The target is a DUF4219 domain-containing protein from Oomycota.

Target sequence: MSFNASNYTSWKMRVQSRLEAKGLWRIVTLRERPPHRAPRHIEDEFWQRESQAKAFLLETLDIVISVGMKQYAYEILEYLAQTYESKNWRNLIALREQFISLKYVDGEEMTPHLNRLKLLADKLGRQNRHIDDQEQVCQLLTSLPASWNQF

Starting minibinder sequence: SNPALLDELFLELLFLREMVRDKSREERSKEYEKLGEKWKKKLEEAIEKELKEDDDDEDEEERKFKKRIAKGFMEIFEFIVELVRRRNDDDDQ

All structures and binding effects here are predictions drawn from computer-generated interfaces, not measurements.

Once Glu50Lys is made in the binder's second helix, the predicted interaction with the target is strengthened. Lysine packs against the target's Phe151 just as glutamate did, and the binder's Ile47 and Leu51 now join it. Lysine's longer hydrocarbon stretch may suit the aromatic ring and help this helix settle against it. This variant becomes the running best.

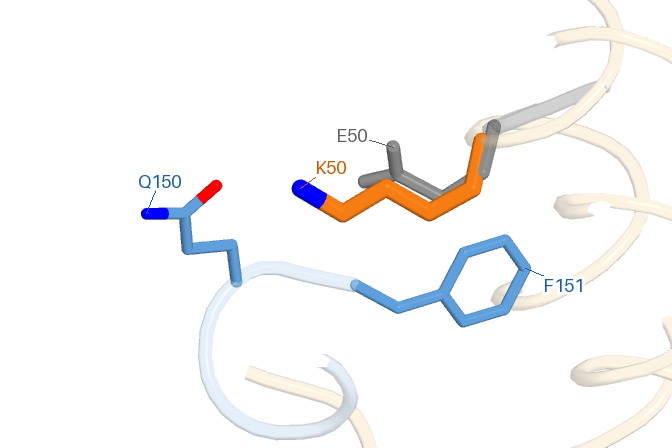
Glu50Lys beside the target's Gln150 and Phe151, with the old side chain gray, the new one orange and target residues blue. These views use one predicted model apiece and draw its polar contacts as dashes; only those that persist from model to model count as bonds in the text.

Our model estimates that Arg68His, in the third helix, leaves binding about the same. Arginine rests on the target's Gly107. Histidine keeps that contact and adds hydrogen bonds to the target's Tyr104 and Glu108 backbone. These bring no clear gain, perhaps because they only replace bonds to water, and the running best keeps arginine.

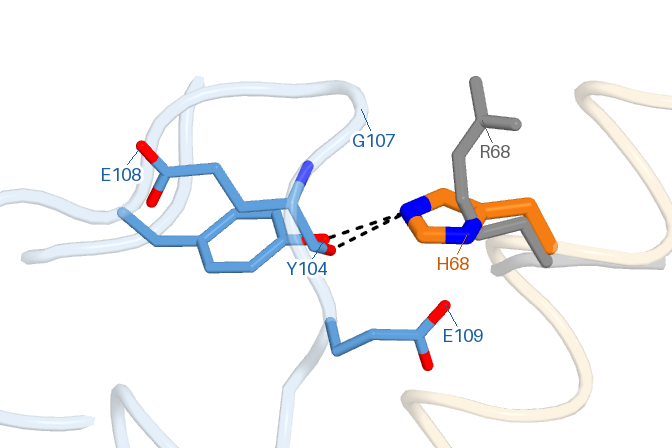
Arg68His with the target's Tyr104, Gly107, Glu108 and Glu109.

Following Ile47Phe/Phe79Val, the binder is expected to bind more weakly. Position 47 touches the target's Phe151 with either side chain. In the third helix, however, Phe79 spans the target's Leu114, Leu117 and Leu140, while the small valine reaches only Leu114. The binder's Leu83 also leaves the target's Asp133. An underfilled hydrophobic patch is the likely cause, though the two mutations are not tested apart. Neither is kept.

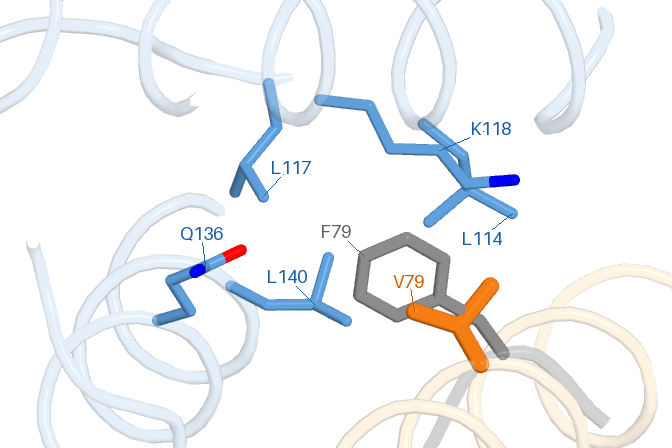
Phe79Val with the target's Leu114, Leu117, Lys118, Gln136 and Leu140.

Assuming the binder acquires Ile69Tyr/Val84Ala, both in the third helix, the modelled complex will be less stable. Tyr69 lies against the target's Trp148 and Phe151, as isoleucine did, but the binder's Leu51 and Lys66 lose touch with Phe151. Position 84 only grazes the target's Asp133 either way. The bulky tyrosine may crowd its neighbours, or alanine may support the binder's fold less well. The running best stands.

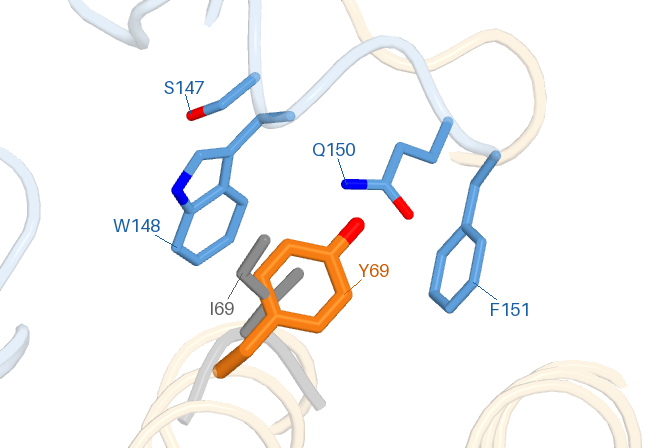
Ile69Tyr with the target's Ser147, Trp148, Gln150 and Phe151.

The Ala4Pro/Phe65Tyr variant's predicted grip on the target is tighter than before. In the third helix, Phe65 simply leans on the target's Asp106, whereas tyrosine's hydroxyl adds hydrogen bonds to that residue and to the target's Ser147. At the start of the first helix, Pro4 meets the target's Asn149, where alanine had no steady partner.

The binder's N-terminus also rearranges: its Ser1 backbone bonds to the target's Asn149, and its Asn2 and Pro3 settle on the target's Leu141 and Leu144, respectively. Meanwhile, the binder's Asn2, Ile47 and Leu51 draw back from the target's Phe151. A stiffer terminus and the new polar bonds could both contribute, and the pair is carried into the running best.

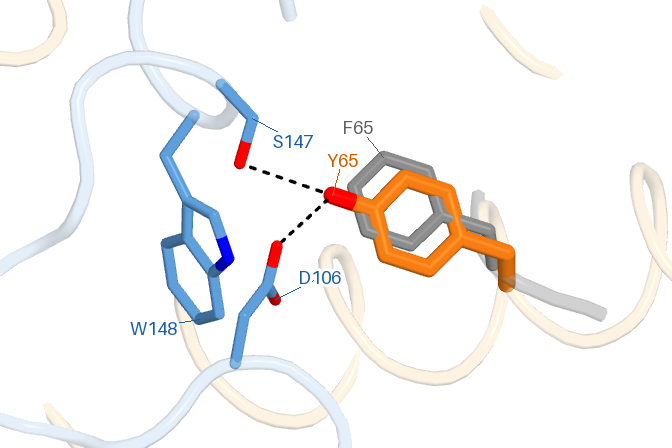
Phe65Tyr with the target's Asp106, Ser147 and Trp148.

Once Leu6Tyr is made in the first helix, the computed interaction is undermined. Both side chains touch the target's Leu141, and the binder's Ala70 gains contact with the target's Phe151. Yet the binder's Ser1 loses its bond to the target's Asn149, and its Pro3 lifts off the target's Leu144 and Trp148. The larger ring seems to displace the N-terminus, so leucine stays.

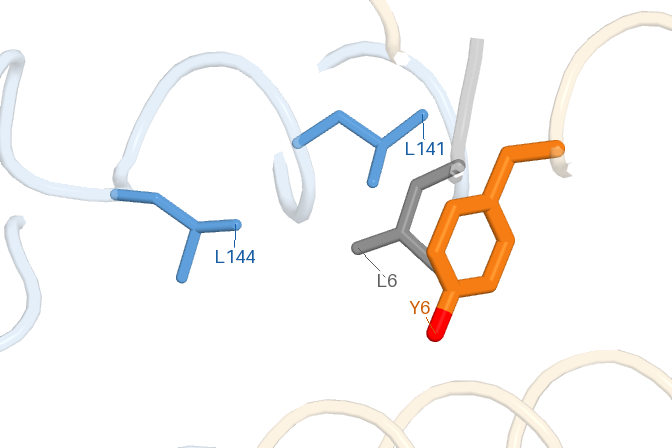
Leu6Tyr with the target's Leu141 and Leu144.

Our model estimates that Ile76Met, in the third helix, diminishes binding. Isoleucine sits among the target's Met110, Leu140 and Leu144, and methionine extends further, to Trp148. Although some contacts form elsewhere, the binder's Leu14 and Arg17 come away from the target's Gln134, and its Arg87 loses a salt bridge to the target's Asp133. The longer, more flexible side chain may shift how the binder sits. The mutation is dropped.

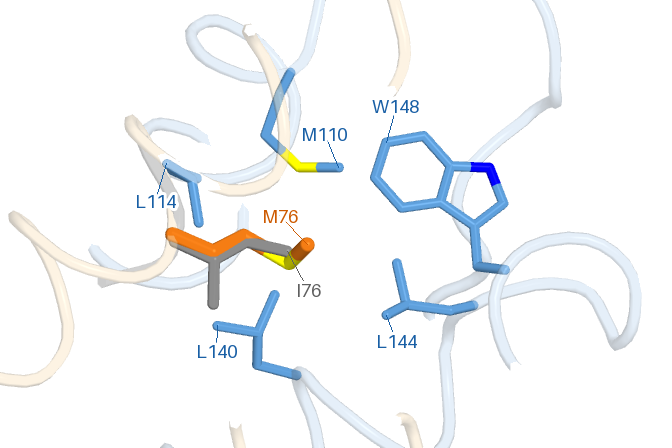
Ile76Met with the target's Met110, Leu114, Leu140, Leu144 and Trp148.

Following Ile47Arg/Tyr65Phe, the binder is predicted to bind far more weakly. Ile47 only brushes the target's Phe151, and arginine finds no steady partner. Phe65 rests on the target's Ser147 but cannot make tyrosine's hydrogen bonds to it or to the target's Asp106. The binder's Ser1 and Pro4 also release the target's Asn149. This fits a useful role for the hydroxyl, but a charge at position 47 could also disturb the binder's own packing. Both mutations are discarded.

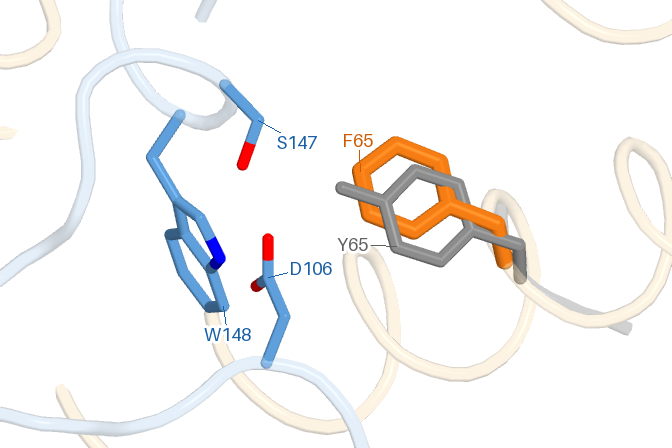
Tyr65Phe with the target's Asp106, Ser147 and Trp148.

Assuming the binder acquires Ile69Ala, the complex is expected to be less stable. Isoleucine packs against the target's Trp148 and Phe151, while alanine hardly reaches Trp148. The binder's Lys50 also loses Phe151, and its Pro3 and Pro4 contact that ring instead. These aromatic residues appear to need more hydrophobic surface than a methyl group offers, and isoleucine is retained.

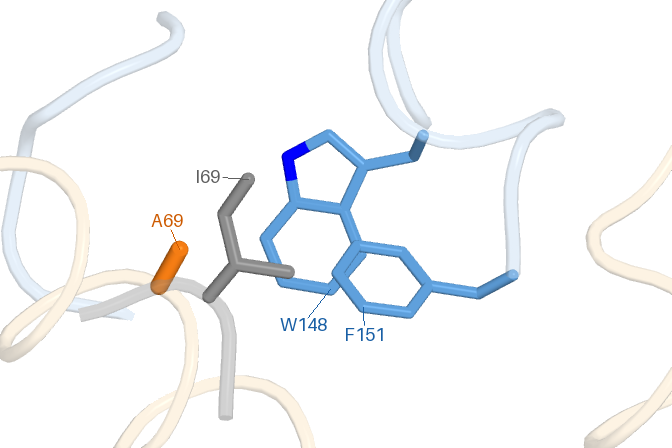
Ile69Ala with the target's Trp148 and Phe151.

The Arg17Leu variant's modelled grip is looser than before. From the first helix, arginine forms a salt bridge with the target's Asp133 and lies against its Gln134. Leucine, shorter and uncharged, makes no lasting contact. The binder gains some hydrophobic packing elsewhere, but several N-terminal contacts disappear. This acidic part of the target probably favors a long, positive side chain, and the running best keeps Arg17.

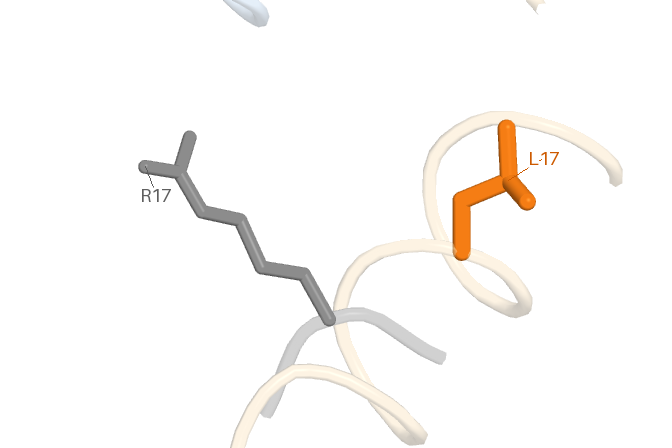
Arg17Leu, with the old binder laid onto the new pose and no target residue close enough to draw.

Once Leu14Met/Glu75Tyr is made, the predicted interaction is weakened. In the first helix, methionine preserves leucine's contact with the target's Gln134. In the third, Tyr75 still touches the target's Met110 and removes a like-charge pairing with its Glu109, but gives up glutamate's hydrogen bond to the target's Thr111. The binder's Arg87 also loses its salt bridge to the target's Asp133. The missing hydrogen bond is a plausible cause, though methionine may share responsibility. The pair is set aside.

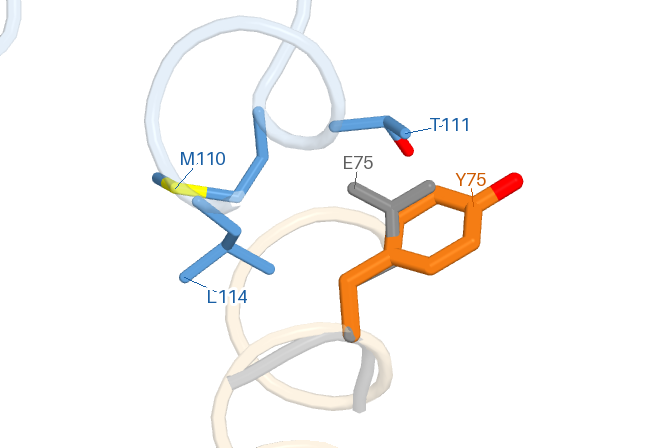
Glu75Tyr with the target's Met110, Thr111 and Leu114.

Our model estimates that Glu75Tyr/Ile76Glu greatly diminishes binding. It cannot place this variant on the target with confidence, so the new contacts are unknown. In the running best, Ile76 is surrounded by the target's Met110, Leu140 and Leu144, where a charged carboxylate would be costly to bury. That could explain the larger drop than in the previous Tyr75 variant, although Ile76Glu is not tested alone. Neither mutation goes forward.

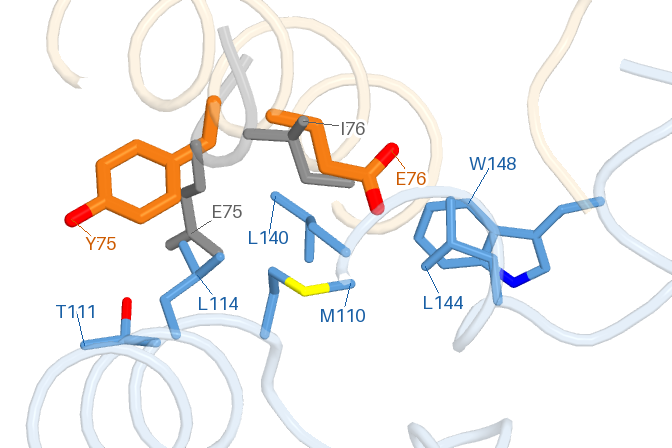
Glu75Tyr/Ile76Glu laid onto the earlier design's pose, with the target's Met110, Thr111, Leu114, Leu140, Leu144 and Trp148.

Following Gly72Met, in the third helix, the binder is computed to bind more weakly. Glycine scarcely meets the target's Met110 and Trp148, while methionine packs on both and on the target's Tyr104. However, the binder's Lys71 loses a salt bridge to the target's Glu109, and its Glu75 no longer bonds to the target's Thr111. Glycine's small size probably lets the helix approach closely, so the extra packing comes at a price. Gly72 remains.

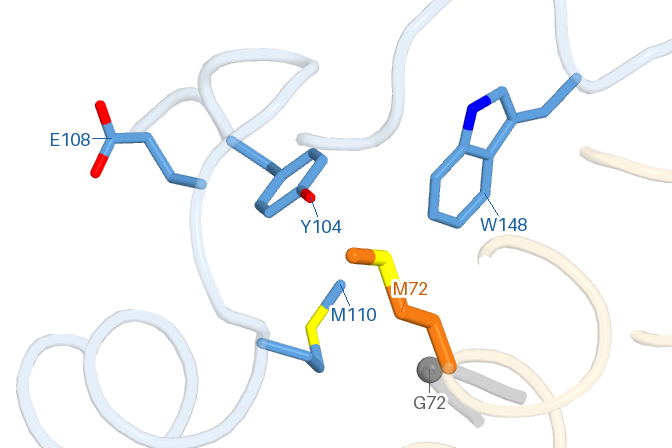
Gly72Met with the target's Tyr104, Glu108, Met110 and Trp148.

Assuming the binder acquires Glu75Lys, the predicted complex will be less stable. Lysine keeps the contact with the target's Met110 and ends the like-charge pairing with its Glu109, but forms no salt bridge there. Like tyrosine, it loses the hydrogen bond to the target's Thr111. Accepting that bond appears to matter more than avoiding the nearby negative charge, and glutamate is kept.

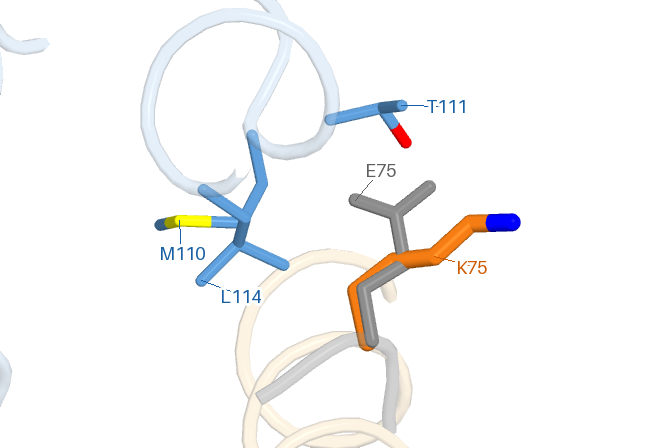
Glu75Lys with the target's Met110, Thr111 and Leu114.

The Arg68His variant, this time built on the running best containing Pro4 and Tyr65, has a tighter predicted grip than before. Arginine here touches the target's Gly107 and forms a salt bridge with its Glu109. Histidine gives up that bridge but hydrogen bonds to the target's Tyr104, Asp106 and Gly107 backbone, and packs against its Gly107 and Trp148. Further away, the binder's Phe10 reaches the target's Cys138, and its Arg17 bonds to the target's Gln134.

Tyr65 also bonds to the target's Asp106 and may hold that loop where histidine can use it, which would explain why the same mutation was neutral earlier. This variant becomes the running best.

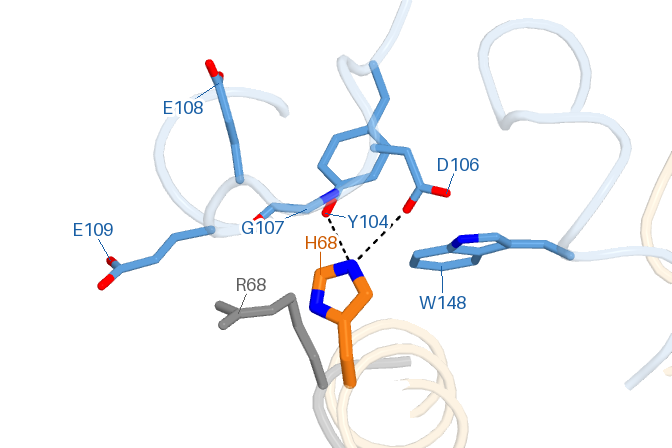
Arg68His with the target's Tyr104, Asp106, Gly107, Glu108, Glu109 and Trp148.

The best design overall carries Ala4Pro/Glu50Lys/Phe65Tyr/Arg68His. It is predicted to bind far better than the starting design, with a confidently modelled interface.

Final sequence: SNPPLLDELFLELLFLREMVRDKSREERSKEYEKLGEKWKKKLEEAIEKKLKEDDDDEDEEERKYKKHIAKGFMEIFEFIVELVRRRNDDDDQ

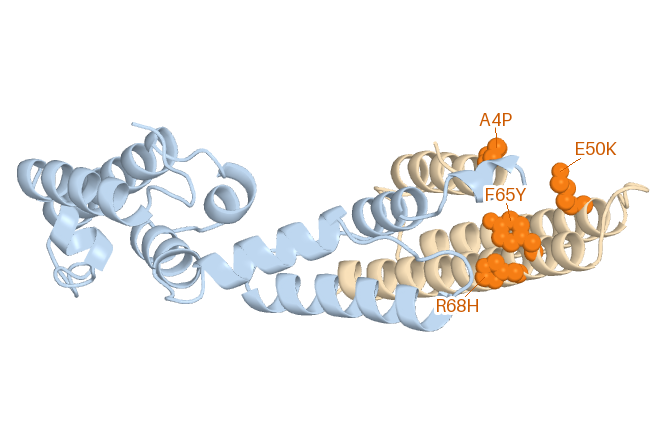
The final complex, with the target pale blue, the binder pale orange and side chains that differ from the start as orange spheres.

The predictions favor a binder whose third helix fits the target's hydrophobic surface closely. That means Ile69 against the target's Trp148 and Phe151, Ile76 among its Met110, Leu140 and Leu144, and a large nonpolar residue such as Phe79 across its leucines, with Gly72 leaving room for close approach. The binder's Lys50 adds cover for the target's Phe151, while Pro4 and Leu6 accompany a well-seated N-terminus.

Around this core, the predictions favor polar groups with specific partners: the binder's Tyr65 and His68 together at the target's Asp106 loop, its Glu75 accepting a hydrogen bond from the target's Thr111, and its Arg17 pairing with the target's Asp133. They disfavor shrinking the hydrophobic anchors, placing charge among them, adding bulk at binder positions 6 or 72, and trading these polar bonds for packing alone.